The target is the septum site-determining protein MinC from Ferrimonas, possibly a single domain of it.

Target sequence: MHTPAIEFKGGSFTLSILKLVGQTVDQLEQQLKQHVQKAPKLFSQMPVILDLSGLQPPLMPLEQILTTVRGNDLKPMALIDACEGYQQQAQENALPCLRPNRRANIQHSPLKVIDRPVRSGQQIYAQGGDLVVLAPVSNGAELVADGSIHVYGAMRGRAFAGATGNTDARIFCHDLQAELVAIAGHYHLSEHQDPTHWQKPTMIQLEHGRILHSALPCPQ

Starting nanobody (both chains numbered sequentially): QVQLQESGGGLVQPGGSLRLSCAASGLIGFILGMGWFRQAPGKEREFVAMIEWGDGNTDYADSVKGRFTISRDNGKNTVYLQMDSLKPEDTAVYYCAANRRGPRDGRNPGEYDSWGQGTQVTVSS

Here is the predicted structure of the unmutated complex.
């Protein structure tokens, strides 16, 4: 009976992310030195993940960045988000490119709340998150959200949820009278909507590429 | 508002290929479909191809079917028209168009709310 020489296991570790936003190596070196000097034992040999997404063209060479980071006794372990300008250089320096945790990207979606009627000709956009309207939405009004849309009132205009391609986005309304509903570019015009939900509390979602209307659930 | 900018036009020999691009910017969350139209000198603007934004369904004019391919880059809101086996009768100004009201007839230019400035394609020996 032999004990195996190796085992492969998956695990998770929390590491510091060092985001670089400067324009020159000298700026980075000065600011790194200032931070490290405040707690030299804390930063000594600290493993870090580099986020280079904040750098602007012309991009600093990755080797100079690594030399600066290592010169401050930090251990760069990987890059995140595949930084388009650095992918080849990362390979040349034997650094993996990691994708950020998508769960963290979703945790703090903004919420935009409108507590007044949305009138014809008005356009409301909830960038990066959900839209809540606590009032009626008139014909000719347009609601757009990167996330879900909630209308606590009559929804008579056009609603575009999941505008950046989020197929999990939904539209909820108290009173469905919409000219158009869309989720992630899939749409129904008023004449294509299920008449059994017209003027009723409705949830609208995308399933298997098709717009589905459902009665809005009522608690018992 | 949605702004559209075409690129990729030029001069090509019969049987050659070109790839047109149309980049959309502005309030692009309203786009439900995009199309290509063309206008030759002395003729009316005619439908070439269209793509629906959600499900990616495409439609082509009979004169280009099998030779042209419309496609889309979801990450950049860019639509492409790959034009292969080009003929002299394909010579025209090509226009990109966007629809935000849900096209009932995607071949009808009246269904499109936003238009590009056009890019010239010339097919000659």

All structures and binding outcomes here are computed predictions, with no measurement behind them.

## Variant 1: Gly29 to Trp, Arg100 to Met

In the starting nanobody, the initial lead, Gly29 of CDR1 grazed the target's Val144, Phe160 and Ala163. Arg100 of CDR3 formed a salt bridge with the target's Glu142, close to the like-charged Arg158. The paired change was predicted to hurt binding. No reliable pose emerged, and the cost of added bulk could not be separated from that of lost charge.

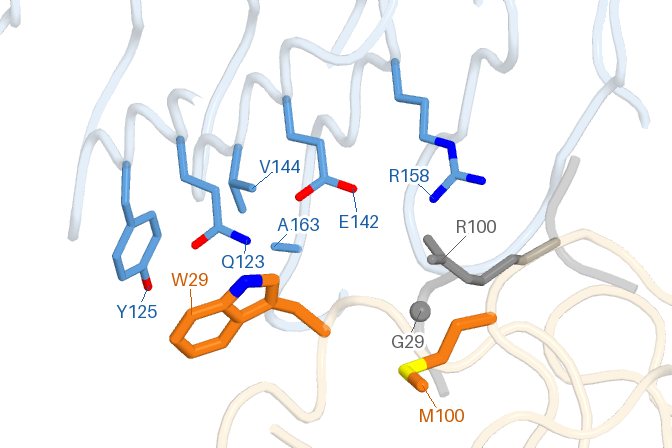
Gly29 to Trp and Arg100 to Met near the target's Glu142, Val144 and Arg158, with old side chains gray, new ones orange and target residues blue. In every panel, a dashed line is a polar contact in that particular model; only those that persist from model to model count as bonds in the text.

## Variant 2: Leu32 to Thr

Leu32 of CDR1 rested against the target's Phe160, Leu180, Gly185 and Tyr187. Predicted binding with Thr worsened sharply, and the complex could not be modelled with confidence. Threonine is shorter, more polar and branched next to the backbone, so it probably covered this largely hydrophobic patch poorly.

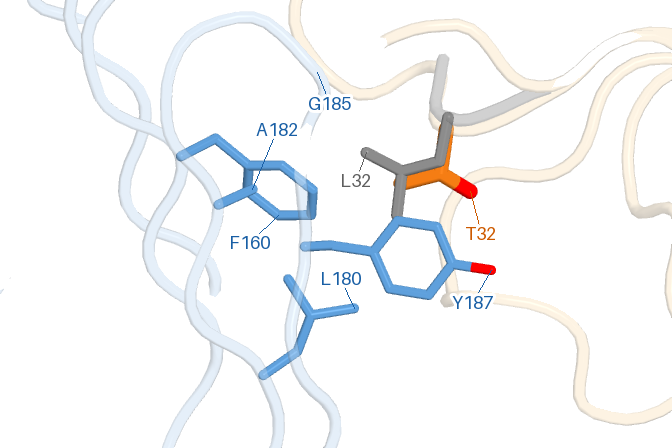
Leu32 to Thr with the target's Phe160, Leu180 and Tyr187.

## Variant 3: Phe30 to Tyr

Phe30 of CDR1 lay across the target's strand residues Gln123, Glu142, Val144 and Phe160. The variant was predicted to associate less readily than the current lead. Its placement was uncertain, but the added hydroxyl may have lacked room or a hydrogen-bonding partner.

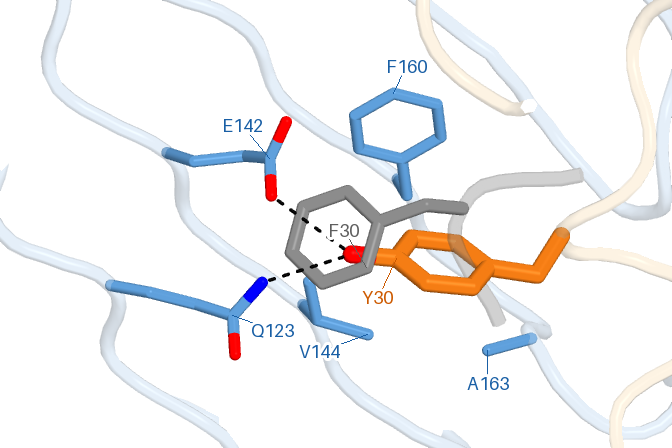
Phe30 to Tyr with the target's Gln123, Glu142, Val144 and Phe160.

## Variant 4: Leu32 to Ile, Gly54 to Ser

Leu32 occupied the target's patch around Phe160 and Leu180, while Gly54 of CDR2 brushed the target's Ala184, Gly185 and His186. Together the mutations seemed to hurt predicted binding badly, and left no dependable pose. Isoleucine shares threonine's branching, which might fit poorly at position 32, although Ser54 could also have contributed.

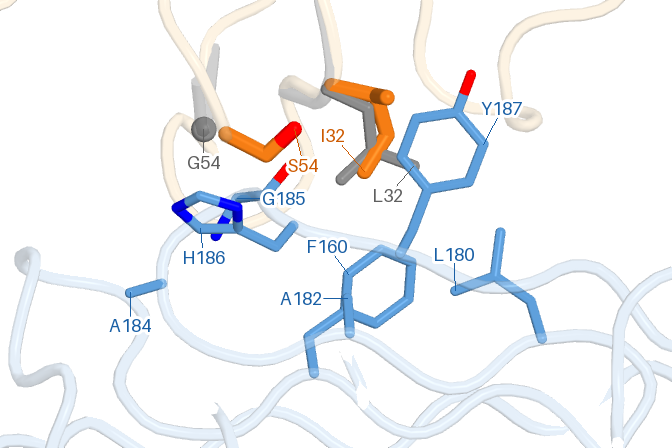
Leu32 to Ile and Gly54 to Ser, laid onto the earlier design's pose, near the target's Phe160, Leu180 and Gly185.

## Variant 5: Phe30 to Trp, Leu32 to His

Both original CDR1 side chains touched the target's Phe160, with Phe30 also reaching Val144 and Leu32 reaching Leu180. Modelled binding with this pair fell steeply, and no convincing arrangement was found. A larger ring at 30, a polar ring at 32, or both may have disturbed the hydrophobic packing.

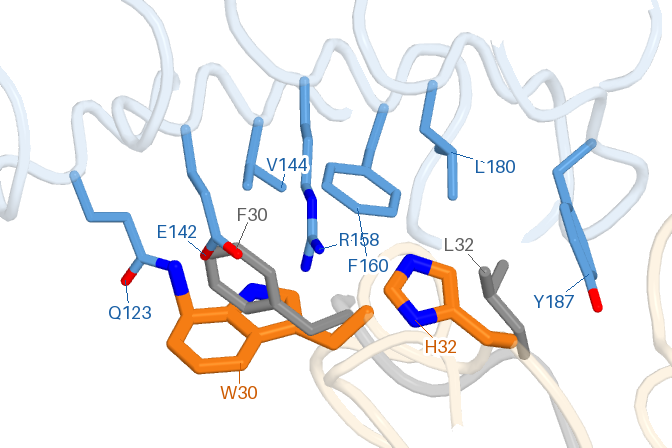
Phe30 to Trp and Leu32 to His with the target's Val144, Phe160 and Leu180.

## Variant 6: Asp55 to Leu, Gly102 to Ala

Asp55 of CDR2 made slight contact with the target's His186, and Gly102 of CDR3 skimmed the target's Leu180, Tyr187 and Leu189. The variant was expected to associate far less readily than the current lead. It gave no trustworthy pose, and such faint original contacts do not explain the loss. Either mutation might have altered the shape of its loop.

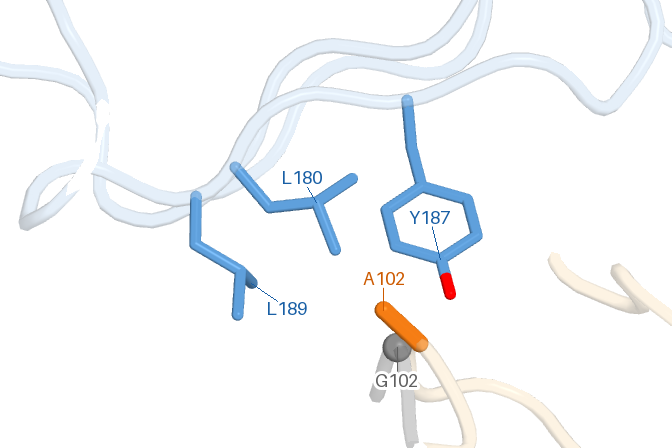
Gly102 to Ala with the target's Leu180, Tyr187 and Leu189.

## Variant 7: Arg100 to Tyr

Arg100 paired with the target's Glu142 while sitting near the target's Arg158. The change seemed to make little difference to predicted binding, so the lead was kept. Tyr100 gave up the salt bridge and only grazed the target's Phe160 and Leu180. The bridge may have been worth little overall, with repulsion from Arg158 offsetting its attraction.

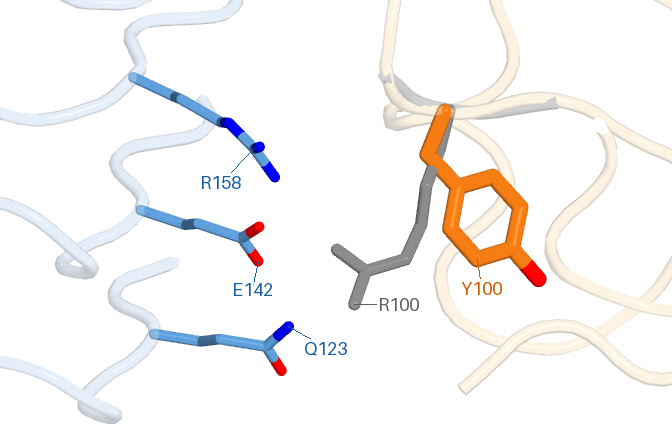
Arg100 to Tyr with the target's Gln123, Glu142 and Arg158.

## Variant 8: Gly29 to Phe

Gly29 lay just within reach of the target's Val144, Phe160 and Ala163. Predicted binding with Phe worsened, and the pose was unresolved. This echoed variant 1, now with Arg100 intact, and suggested that position 29 needed glycine's small size or backbone freedom.

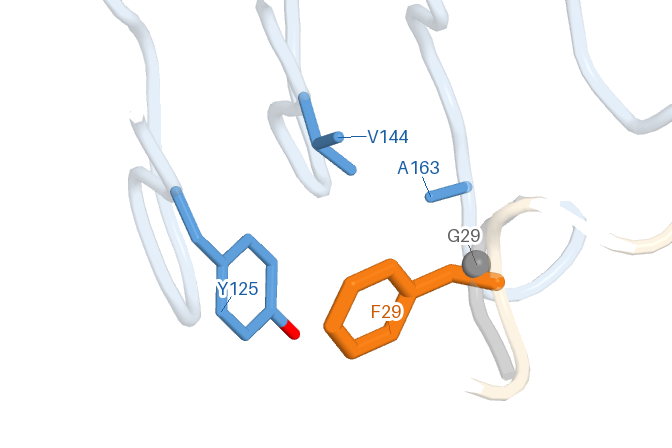
Gly29 to Phe with the target's Tyr125, Val144 and Ala163.

## Variant 9: Asn57 to Arg, Arg101 to Pro

Asn57 of CDR2 had no persistent target contact, and Arg101 of CDR3 lightly met the target's Leu180 and Leu189. The variant was predicted to associate much less readily than the current lead, and could not be placed reliably. Proline restricts the backbone and might have distorted CDR3, but neither mutation was tested alone.

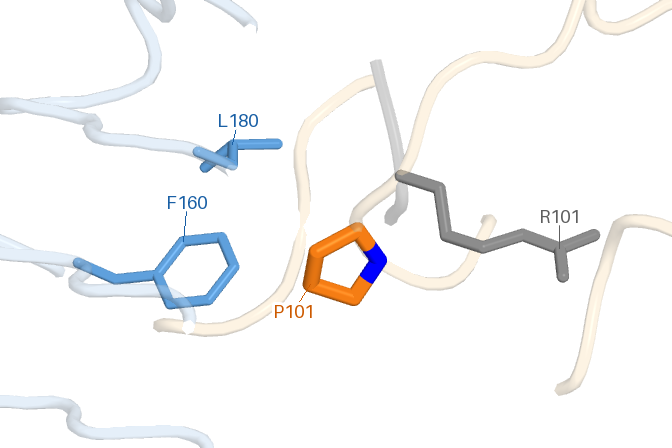
Arg101 to Pro with the target's Phe160 and Leu180.

## Variant 10: Phe30 to Met

The ring of Phe30 covered the target's Gln123, Glu142, Val144 and Phe160. The change was predicted to help binding, and this variant became the current lead. Met30 still pressed against Glu142, Val144 and Phe160, though no longer against Gln123. A slim, flexible hydrophobic chain probably settled onto these strands more easily than a rigid ring, consistent with the setback from Tyr.

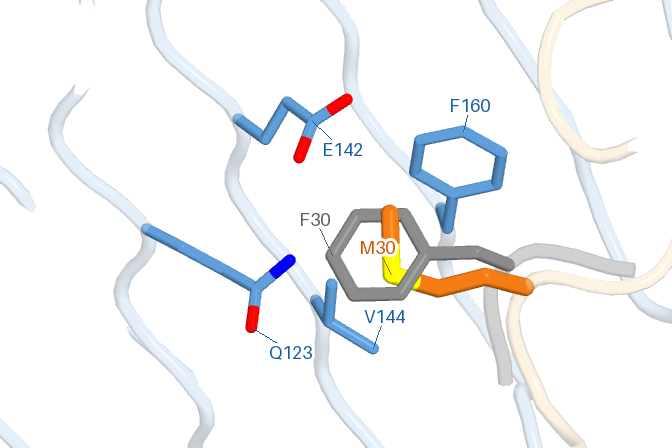
Phe30 to Met with the target's Gln123, Glu142, Val144 and Phe160.

## Variant 11: Gly54 to Asn

In the Met30 lead, the backbone of Gly54 hydrogen-bonded to the target's Gly185 backbone and to His186. Predicted binding with Asn held about level, and the mutation was not kept.

Asn54 instead lay against the target's Tyr187 and hydrogen-bonded to its backbone, while the binder's Gly29 gained backbone bonds to the target's Ala163 and Gly185. However, the binder's Met30 and Arg104 lost their packing against the target's Glu142 and Leu189, respectively. The gains and losses apparently cancelled.

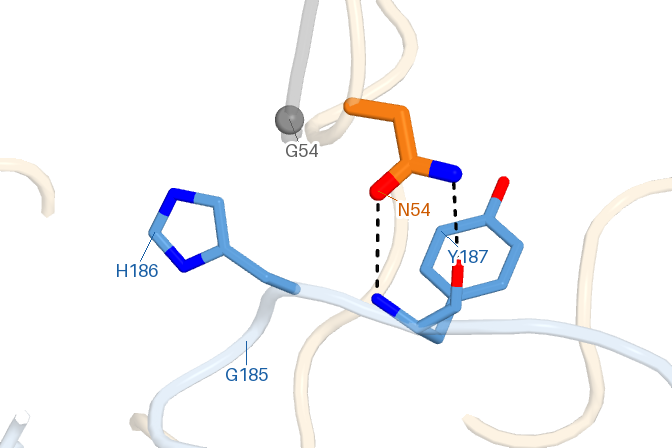
Gly54 to Asn, with the old binder laid onto the new pose, beside the target's Gly185, His186 and Tyr187.

## Variant 12: Ile28 to Thr, Glu52 to Phe

Neither Ile28 of CDR1 nor Glu52 of CDR2 touched the target consistently. The variant was predicted to associate far more readily than the current lead, and replaced it, carrying Met30 along.

Thr28 still made no lasting contact, and Phe52 only brushed the target's Tyr187, too little to explain so large a gain. Removing a charge near that aromatic ring, or steadying the binder's loops, might have helped, but neither mutation could be credited alone.

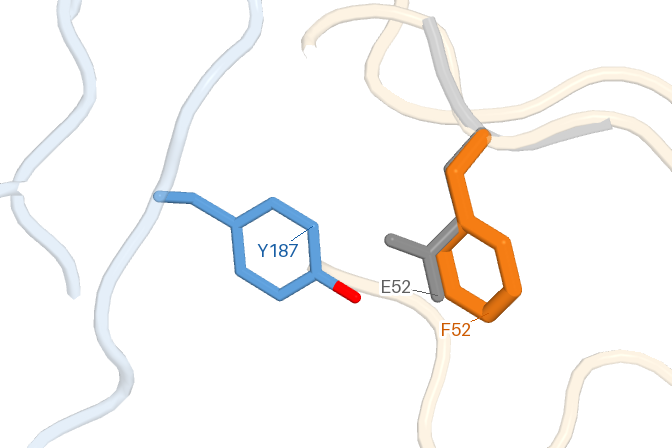
Glu52 to Phe with the target's Tyr187.

## Variant 13: Ile31 to Gln

Ile31, between Met30 and Leu32 in CDR1, made only glancing contact with the target's Gly185. The change seemed to damage predicted binding severely, and no credible pose remained. Target contacts offered little explanation, but isoleucine may have supported the loop from within, holding its neighbours in position.

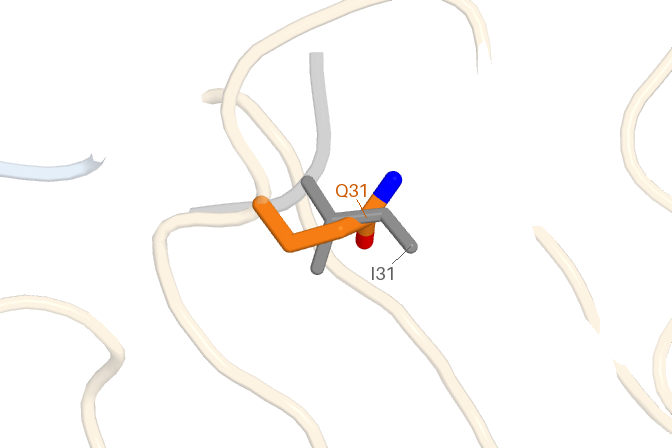
Ile31 to Gln, laid onto the earlier design's pose, with no target residue close enough to be drawn.

## Variant 14: Arg104 to Pro

Arg104 of CDR3 leaned on the target's Leu189 and formed a salt bridge with the target's helix residue Glu191. Computed binding with Pro worsened greatly, leaving the pose uncertain. Proline has neither the reach nor the charge for those contacts, and it may also have bent the loop unfavorably.

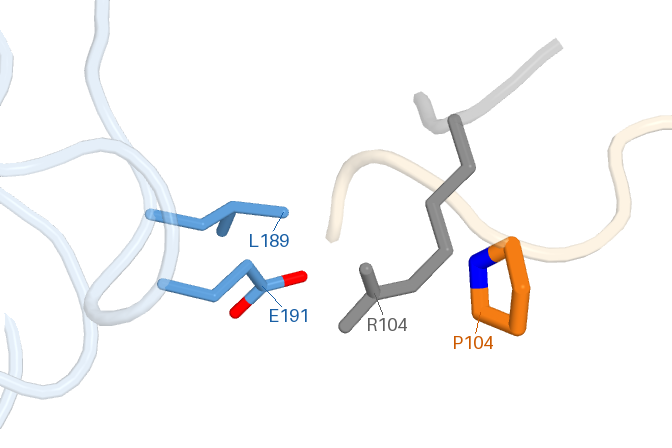
Arg104 to Pro with the target's Leu189 and Glu191.

## Variant 15: Gly29 to Ser

In the current lead, Gly29 lightly touched the target's Phe160 and Ala163. The variant was predicted to associate less readily than that lead. Ser29 gained a hydrogen bond to the target's Tyr125, but the binder's Leu27 lost its packing against the target's Gln123. Even a small side chain seemed to shift CDR1 at a net cost, in keeping with the result for Phe.

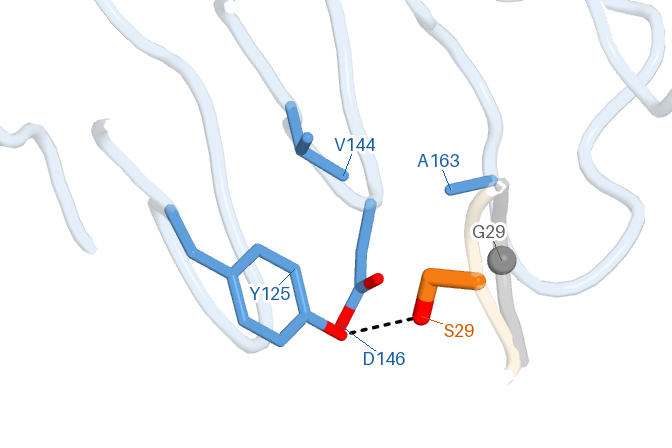
Gly29 to Ser with the target's Tyr125, Val144 and Ala163.

## Variant 16: Gly54 to Arg

Gly54 made backbone hydrogen bonds with the target's Gly185 and His186. The change was predicted to hurt binding greatly. Arg54 kept the bond to His186 and packed against the target's Tyr187, but lost the bond to Gly185. Asn had given up that bond without a net penalty, so arginine's length or charge, or its lack of compensating hydrogen bonds, was the likelier problem.

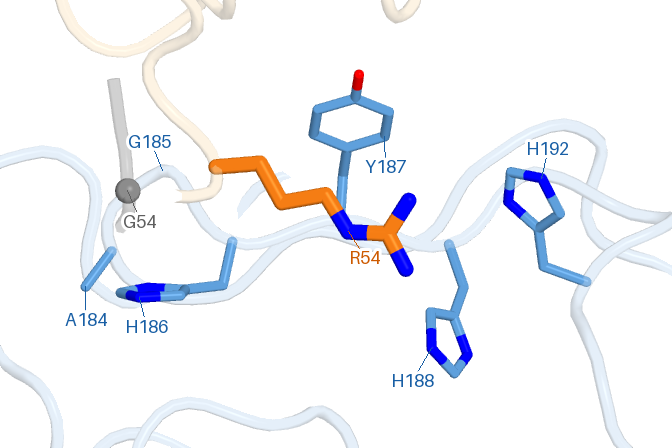
Gly54 to Arg with the target's Gly185, His186 and Tyr187.

## The resulting design

The best design was variant 12, carrying Ile28 to Thr, Phe30 to Met and Glu52 to Phe. It was predicted to bind far better than the starting nanobody, with moderate confidence in the modelled interface.

Final sequence: QVQLQESGGGLVQPGGSLRLSCAASGLTGMILGMGWFRQAPGKEREFVAMIFWGDGNTDYADSVKGRFTISRDNGKNTVYLQMDSLKPEDTAVYYCAANRRGPRDGRNPGEYDSWGQGTQVTVSS

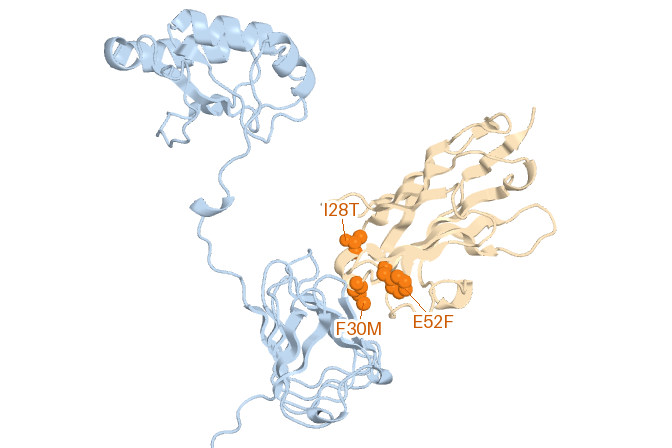
The whole final complex, with the target pale blue, the binder pale orange and the side chains that differ from the start as orange spheres.

## What the predictions favor

The predictions favor hydrophobic CDR1 side chains on the target's strands: Leu27 against Gln123, Tyr125 and Val144; a flexible Met30 against Glu142, Val144 and Phe160; and Leu32 against Phe160, Leu180, Gly185 and Tyr187. They also favor keeping the binder's Gly29 and Ile31, and adopting Thr28 and Phe52 together, although all four touched the target little or not at all.

Along the target's stretch from Gly185 to Glu191, they favor backbone hydrogen bonds from the binder's Gly54 to Gly185 and His186, and from its Pro103 to Tyr187. A long, positive side chain at binder position 104 suits the target's Leu189 and Glu191. The binder's Arg100 salt bridge appears less important, since Tyr served about as well, as did Asn at position 54.

In the binder, the predictions argue against side chains at 29, larger rings at 30, polar or beta-branched residues at 32, Gln at 31, Arg at 54 and Pro at 104. Mutations at 55, 57, 101 and 102 deserve caution, though they fared poorly only in pairs and were never tried singly.